Side-chain changes in an antibody Fv modelled against a winged helix-turn-helix protein

The target was a winged helix-turn-helix domain-containing protein, and the sequence used may represent a single domain of it.

Target sequence: MPLKPLKRNSQCARLLEYLQAGGSVTSFEAYAKFGITQLAARITELEGRGVVIARAGEENNGARYVRYSMGVEA

The site lay mainly on helices, with neighbouring strands and loops at its edge. The binder was an antibody Fv of 228 residues.

Starting design: VH: QVQLQQPGAELVKPGASVKLSCKASGYNFNRNFMNWVKQRPGQGLEWIGNILPGEGFIHYNEKFKNKATLTVDTSSSTAYMQLSSLTSDDSAVYYCANSNYLGFYWGQGTLVTVSA VL: DIVMTQAAPSVPVTPGESVSISCRSSKSLSLADGLSLLYWFLQRPGQSPQLLIYRASNRASGVPDRFSGSGSGTAFTLRISRVEAEDVGVYYCLQDLHNPYTFGAGTKLELK

The predicted pose of the binder on its target:
């Protein structure tokens, strides 16, 4: 079944609401869960709009991954 | 077409471990979650956890974190679940299921029977 | 954990009737632009579950158009128009938005 490309505004909105609800995501998970192909770019767009996003480095199978989440404000 | 091949049955003794297999074909194994689901006889469905094979990250239902161990062999497109310290409560059908935001597709299940 | 509630454990039907099966979640399953990570499955006797509906309203390939899904937020409905004998079994909803993924307890569709 052919995939319909998700629009960038829709990707950012889905991602923001997921993160606000306590979710976290890596690039592969973002693709599998939401069809988001350029997670880092969507994160940068959200940060440009003032969203505070935490990053955690994760390593598996000799590769490095970044897990994105929204922390609780201090 | 998505195909998930599981052995039909496993008979095991209490206290032992069993490693269940799920051989996948017909889709990109590395880019889809592989889920494991338990169904006791006559009962509903319970999610055990999943693995995203390309990254290797695993998410467990906390209820199963000390019971199940999920692994994959990406070269053979095969997912595994090891169940440890088996008791009669572990007797169930165990399904593997591939998922992404476009679908959720099931294997035929493996019946695990724990009997002395 | 998100609790998924299917209030009716069984629904008796006569072939040709239309029925609705409900599923409610303890938290919203909907994201912006109407994305809802909610599935419906049918498990026929002796079989593995079969995907009917993904993302609340999208019919899976090969599923007859008499099956339709609707709803958003915390309330979802599977509608089966003109029930056929082959539709008997247990219907489950599943959310996979938040870990752990959780199923409803199931609704058994039975012939009267």
């Amino acid at each position: 079944m052919p995939l319909k490309p998700l629009k960038r505004n829709s990707q950012c909105a889905r991602l923001l609401e997921y993160l606000q609800a306590g979710g976290s995501v890596t690039s592969f998970e973002a693709y599998a869960k939401f069809g988001i192909t350029q997670l880092a770019a969507r994160i940068t767009e959200l940060e440009g709009r003032g969203v505070v996003i935490a990053r955690a480095g994760e390593e598996n199978n000799g590769a490095r991954y970044v897990r994105y989440s929204m922390g609780v404000e201090a | 077409q998505v195909q998930l091949q599981q052995p039909g049955a496993e008979l095991v003794k209490p206290g032992a471990s069993v490693k269940l297999s799920c051989k996948a074909s017909g889709y990109n194994f590395n880019r889809n979650f592989m889920n494991w689901v338990k169904q006791r006889p006559g009962q509903g469905l319970e999610w055990i956890g999943n693995i995203l094979p390309g990254e290797g990250f695993i998410h467990y239902n906390e209820k199963f974190k000390n019971k199940a161990t999920l692994t994959v062999d990406t070269s053979s497109s095969t997912a595994y679940m090891q169940l440890s310290s088996l008791t009669s409560d572990d007797s169930a059908v165990y399904y593997c299921a591939n998922s992404n935001y476009l679908g959720f597709y099931w294997g035929q299940g493996t019946l695990v029977t724990v009997s002395a | 954990d998100i609790v998924m509630t299917q209030a009716a454990p069984s629904v008796p039907v006569t072939p040709g009737e239309s029925v609705s099966i409900s599923c409610r979640s303890s938290k919203s399953l909907s994201l912006a632009d109407g994305l809802s990570l909610l599935y419906w499955f049918l498990q026929r006797p002796g079989q593995s579950p079969q995907l009917l509906i993904y993302r609340a309203s999208n019919r899976a390939s090969g599923v007859p158009d008499r099956f339709s899904g609707s709803g958003s937020g915390t309330a979802f409905t599977l509608r089966i128009s003109r029930v056929e004998a082959e539709d008997v079994g247990v219907y489950y909803c599943l959310q996979d938005l938040h870990n752990p993924y959780t199923f409803g307890a199931g609704t058994k569709l039975e012939l009267k």

Numbering is sequential along each chain, and residues without a heavy-chain or light-chain label belong to the target. At the start, the light chain covered helical residues including R14, E17, Y18 and F34, while the heavy chain met the stretch from T26 to G35 and the strand residues E58, N60 and Y65. All structures and binding effects were computed rather than measured. Each mutant was made from, and compared with, the best design so far, termed the incumbent.

Heavy-chain R31W and L52R, together with light-chain L31Y, were predicted to make the Fv a far looser binder. The original residues had touched Y31, the F28/E29 pair, and a cluster of R14, E17, Y18 and F34, respectively. The mutant could not be placed reliably on the target. Added bulk may have crowded the interface, but no single change could be blamed.

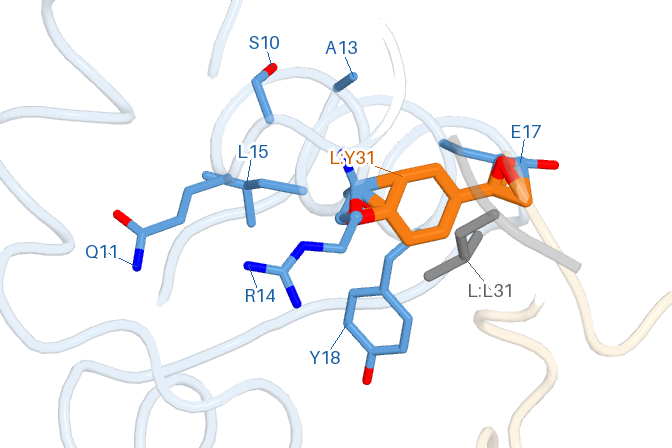
Light-chain L31Y near target R14, E17 and Y18, with the old side chain gray, the new one orange and target residues blue. Throughout, dashed lines are the polar contacts of just the one model drawn; the discussion ignores those that don't recur across predictions.

For heavy-chain R31S, predicted affinity stayed about level. This CDR-H1 arginine had rested against Y31, whereas serine only grazed A32; elsewhere, light-chain D33 gained contact with R14. The arginine appeared dispensable, but the starting design remained the incumbent.

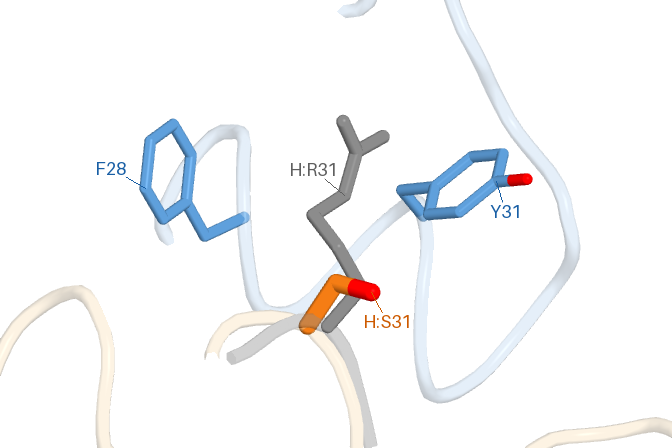
Heavy-chain R31S with target F28 and Y31.

Light-chain L35F left the Fv a much stronger predicted binder and was carried forward. In CDR-L1, phenylalanine lay against R14 and F34 just as leucine had, while heavy-chain Y101 lost contact with K33 and heavy-chain L102 with L3. The contacts alone did not explain the gain. Plausibly, the broad ring better suited a site offering both an arginine for cation–π interaction and an aromatic partner.

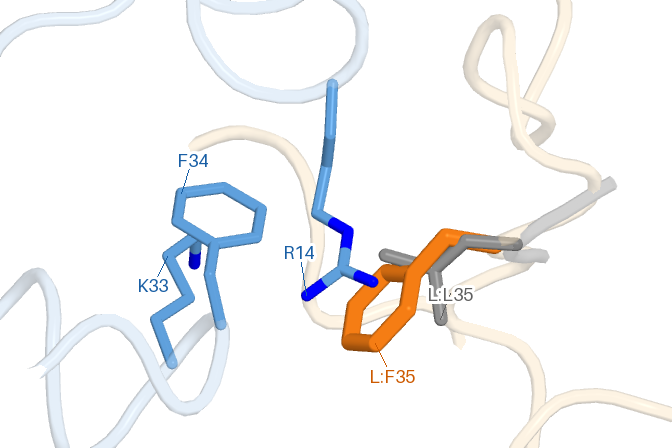
Light-chain L35F with target R14, K33 and F34.

With heavy-chain E55F, the Fv was predicted to bind less readily. The CDR-H2 glutamate had hydrogen-bonded to T26 and the F28 backbone, and through its own backbone to N60. Phenylalanine kept the packing against F28 and Y65 but none of these bonds, and heavy-chain G56 also lost its bond to N60. The polar network apparently mattered more than relief from the like charge of nearby E29.

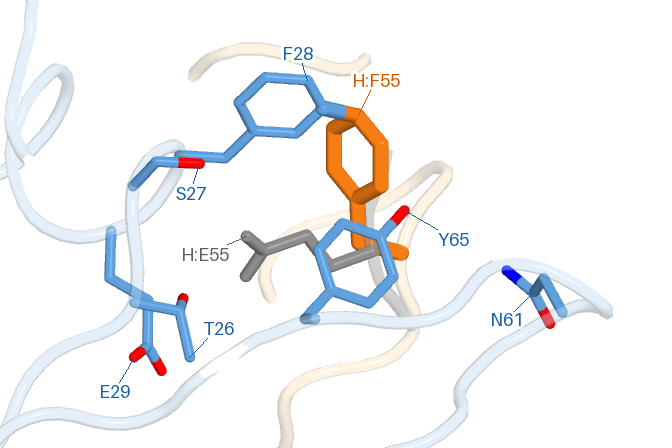
Heavy-chain E55F with target T26, F28, E29 and Y65.

The light-chain A32S mutant was modelled as binding less tightly than the incumbent. This CDR-L1 alanine had nestled against A13 and E17. Serine kept the backbone hydrogen bond to E17 and added another through its hydroxyl, but the packing disappeared, as did contact between light-chain L97 and Y18. The new bond may not have repaid the cost of removing water from a hydroxyl.

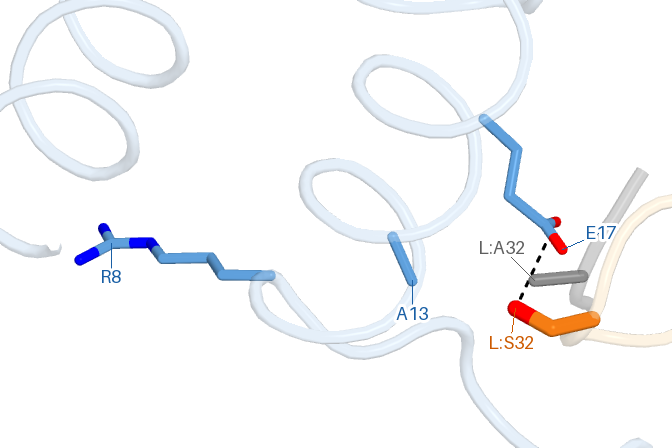
Light-chain A32S with target A13 and E17.

Against the incumbent, light-chain L97Y roughly tied on predicted affinity and was not kept. The CDR-L3 leucine had touched Y18 and F34, with a backbone hydrogen bond to K33. Tyrosine touched Y18 and A21, while K33 bonded instead to light-chain Y101, suggesting an even exchange.

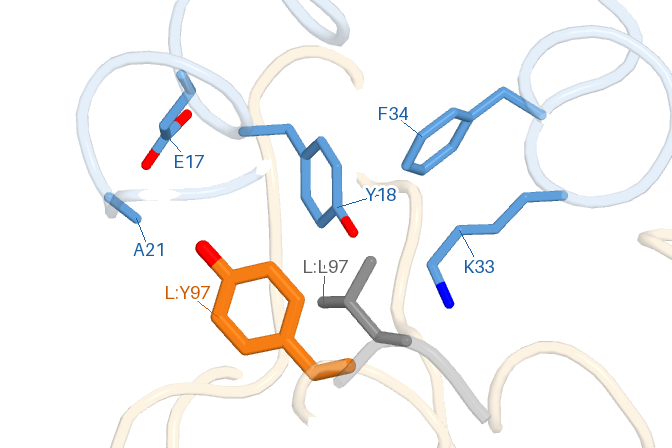
Light-chain L97Y with target Y18, A21, K33 and F34.

Heavy-chain E55L was predicted to make the Fv a looser binder. Leucine retained contact with F28 and the backbone bond to N60, but gave up Y65 and the hydrogen bonds to T26 and F28. As with phenylalanine, a nonpolar side chain seemed a poor substitute for a hydrogen-bond acceptor.

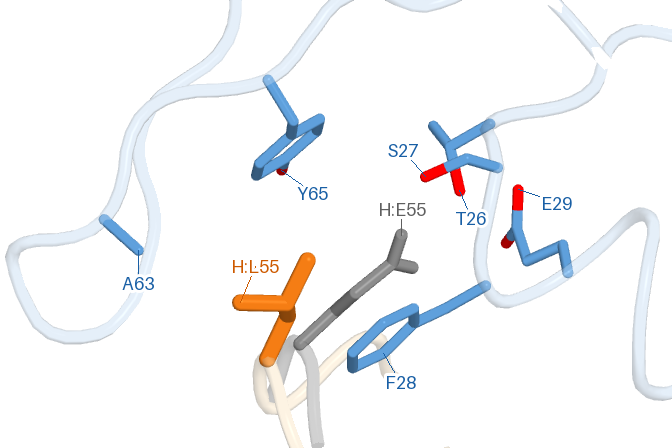
Heavy-chain E55L with target T26, F28 and Y65.

For the mutant combining heavy-chain R31L and E55D with light-chain D33R, predicted affinity rose, and all three changes entered the incumbent. Leucine lay against F28 and Y31, as arginine had in the preceding incumbent. The shorter aspartate lost the bond to the F28 backbone but preserved those to T26 and N60. In CDR-L1, the new arginine traded a salt bridge with R14 for contact with R8. Heavy-chain L52 also reached target A32, and the light-chain A32 backbone bonded to R14. The gain could not be assigned to any one change.

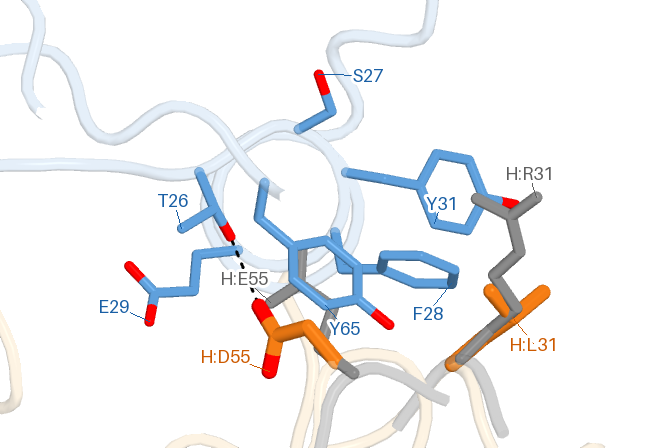
Heavy-chain E55D and R31L with target T26, F28, Y31 and Y65.

Heavy-chain G54Y and D55N, with light-chain R33P, left the Fv a far weaker predicted binder. The CDR-H2 glycine had sat at the margin of F28 and Y65, the aspartate had bonded to T26, and the arginine had touched R8. No dependable bound structure emerged. Removing glycine or introducing proline can distort a loop, although neither effect was isolated here.

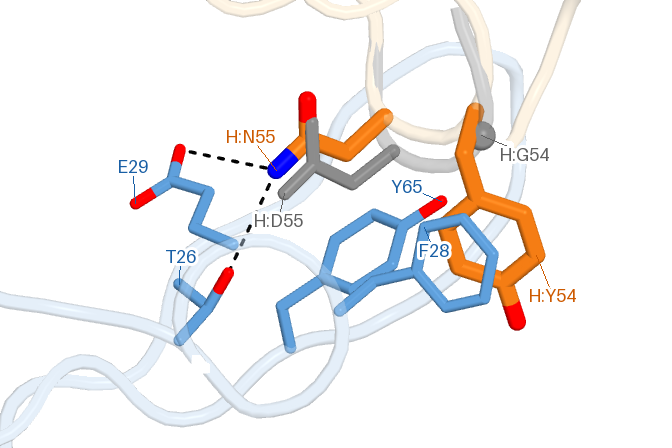
Heavy-chain D55N and G54Y with target T26, F28, E29 and Y65.

Carrying heavy-chain L52N, the Fv was expected to bind less readily. The CDR-H2 leucine had covered F28, E29 and A32, whereas asparagine packed only against F28 and hydrogen-bonded to E29. Other heavy-chain residues gained contacts with F28 and Y31, but heavy-chain L31 left F28 and light-chain A32 lost its bond to R14. Nonpolar coverage seemed more useful here than an added hydrogen bond.

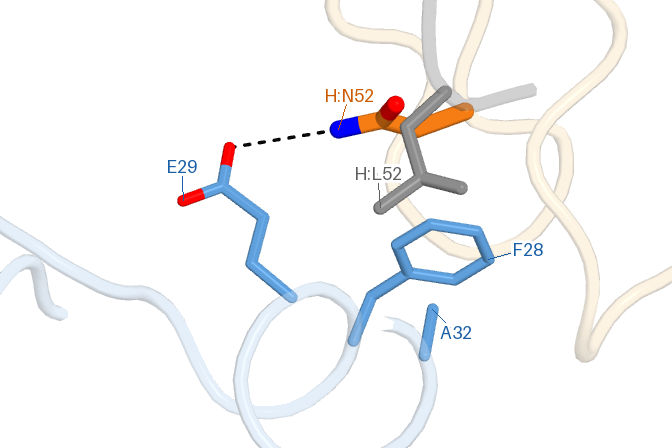
Heavy-chain L52N with target F28, E29 and A32.

The light-chain R33N mutant was computed to bind about as tightly as the incumbent, which was retained. Contact moved from R8 to N9, and the bond between light-chain A32 and R14 lapsed at little apparent cost.

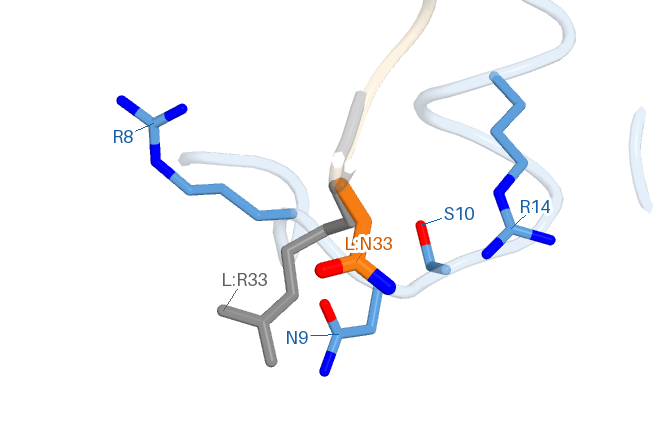
Light-chain R33N with target R8, N9 and R14.

Light-chain R33S roughly tied with the incumbent on predicted affinity and was set aside. Serine gave up R8 and merely brushed S10 and R14, and the same neighbouring bond to R14 was lost. This position thus seemed to need neither length nor positive charge.

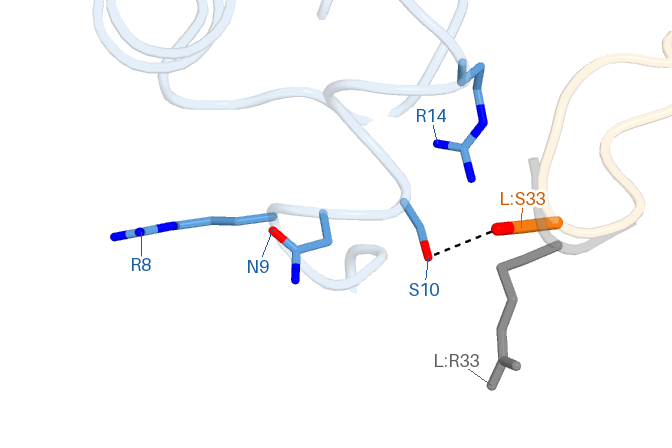
Light-chain R33S with target R8, S10 and R14.

Heavy-chain L52I made predicted binding neither appreciably tighter nor looser, and leucine stayed. Isoleucine held F28 and E29 but no longer reached A32, suggesting that covering the first two was what mattered.

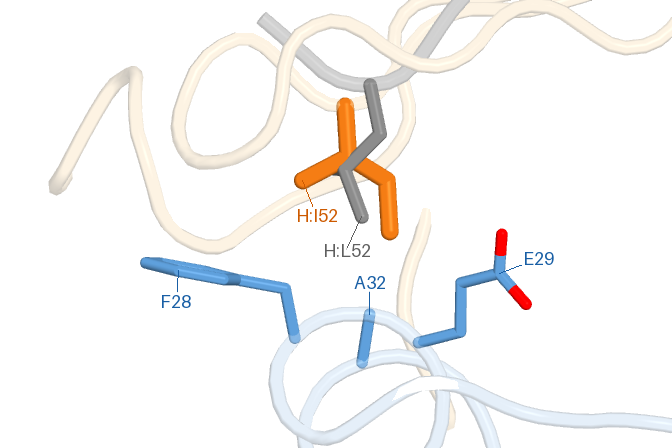
Heavy-chain L52I with target F28, E29 and A32.

For heavy-chain L52M and D55V combined with light-chain A32W, predicted affinity fell sharply. The modelled complex was too uncertain to assign new contacts. Valine could not have supplied the aspartate's bond to T26, and tryptophan may have been too large where alanine had fitted against A13 and R14. These effects could not be separated from that of methionine beside F28 and E29.

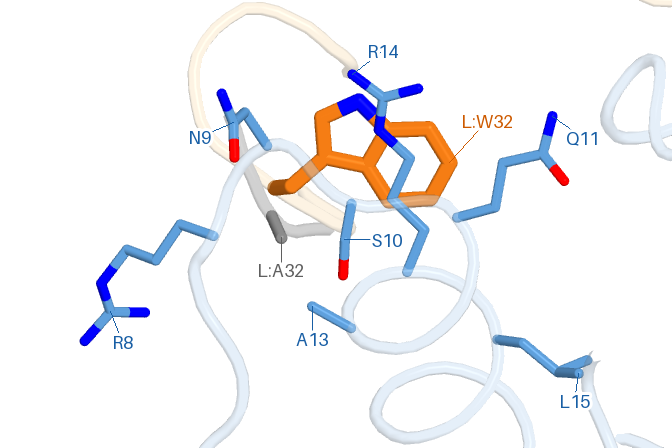
Light-chain A32W, laid onto the earlier design's pose, with target S10, A13 and R14.

Heavy-chain L31Y and G56N, with light-chain L97I, left the Fv a weaker predicted binder. Tyrosine preserved the contacts with F28 and Y31. Asparagine touched N60 but lacked glycine's backbone bond to it, and isoleucine only skimmed Y18, against which leucine had packed. Heavy-chain L52 also lost target A32. Any of these losses could have contributed.

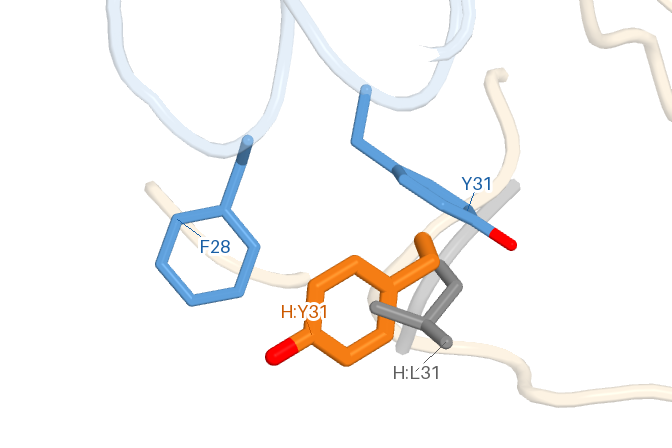
Heavy-chain L31Y with target F28 and Y31.

Against the incumbent, light-chain H98L won on predicted affinity and was carried forward. The CDR-L3 histidine had scarcely reached A21, and leucine made only glancing contact with A21, G22 and G23. Heavy-chain Y101 and light-chain L37 both gained contact with K33, so the benefit may have been indirect; the local contacts explained little.

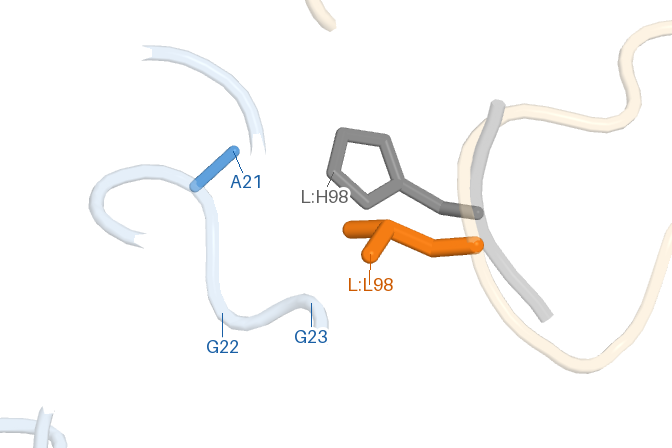
Light-chain H98L with target A21, G22 and G23.

With heavy-chain N100Q, the Fv was predicted to bind less readily. The CDR-H3 asparagine had sat against A32, which glutamine hardly touched, and heavy-chain F33 and Y101 both lost contact with K33. The extra methylene may have disturbed a close fit along this helix.

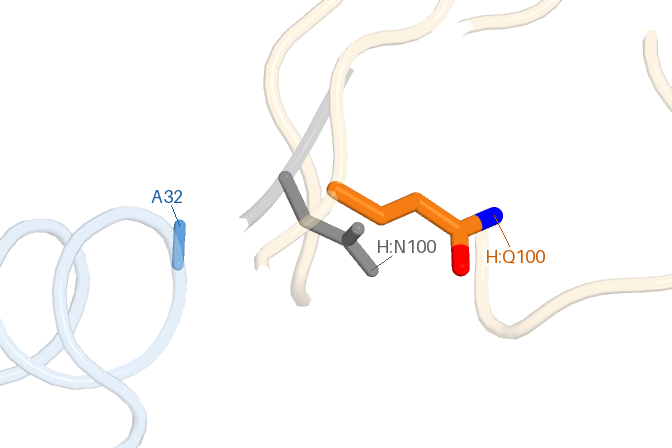
Heavy-chain N100Q with target A32.

The best design overall carried heavy-chain R31L and E55D and light-chain D33R, L35F and H98L. It was predicted to bind far better than the starting design, with a confidently modelled interface.

Final design: VH: QVQLQQPGAELVKPGASVKLSCKASGYNFNLNFMNWVKQRPGQGLEWIGNILPGDGFIHYNEKFKNKATLTVDTSSSTAYMQLSSLTSDDSAVYYCANSNYLGFYWGQGTLVTVSA VL: DIVMTQAAPSVPVTPGESVSISCRSSKSLSLARGFSLLYWFLQRPGQSPQLLIYRASNRASGVPDRFSGSGSGTAFTLRISRVEAEDVGVYYCLQDLLNPYTFGAGTKLELK

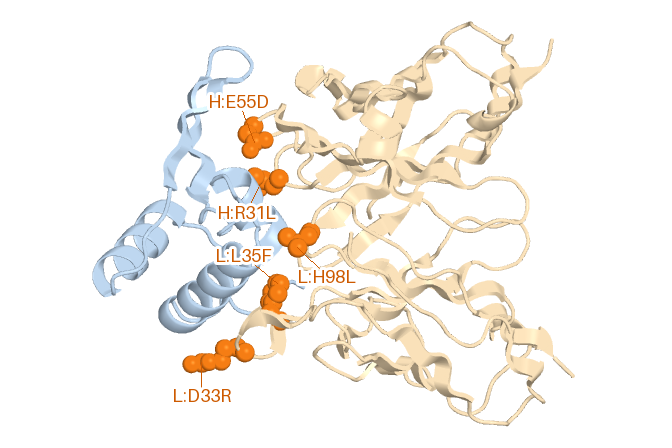
The whole final complex, with the target pale blue, the binder pale orange and side chains that differ from the start as orange spheres.

On the light chain, the predictions most clearly favored phenylalanine at position 35, against target R14 and F34. They also favored alanine over serine at light-chain 32 and leucine over histidine at light-chain 98. Light-chain L31 remained central to the helical contact, though it was never changed alone. Light-chain 97 accepted leucine or tyrosine against Y18, and light-chain 33 accepted arginine, asparagine or serine.

On the heavy chain, the predictions favored a branched aliphatic residue at position 52, over target F28 and E29, and an acidic residue at position 55 able to hydrogen-bond to T26. Heavy-chain 31 was more permissive. Heavy-chain G56 and F57 held the strand edge, while heavy-chain F33, H59, N100 and Y101 engaged the target from E29 to G35. The predictions argued against nonpolar residues at heavy-chain 55, asparagine at heavy-chain 52, lengthening heavy-chain N100, and giving up close packing for a new hydrogen bond. Every combination that introduced a bulky aromatic residue was also disfavored, although the responsible changes remained unresolved.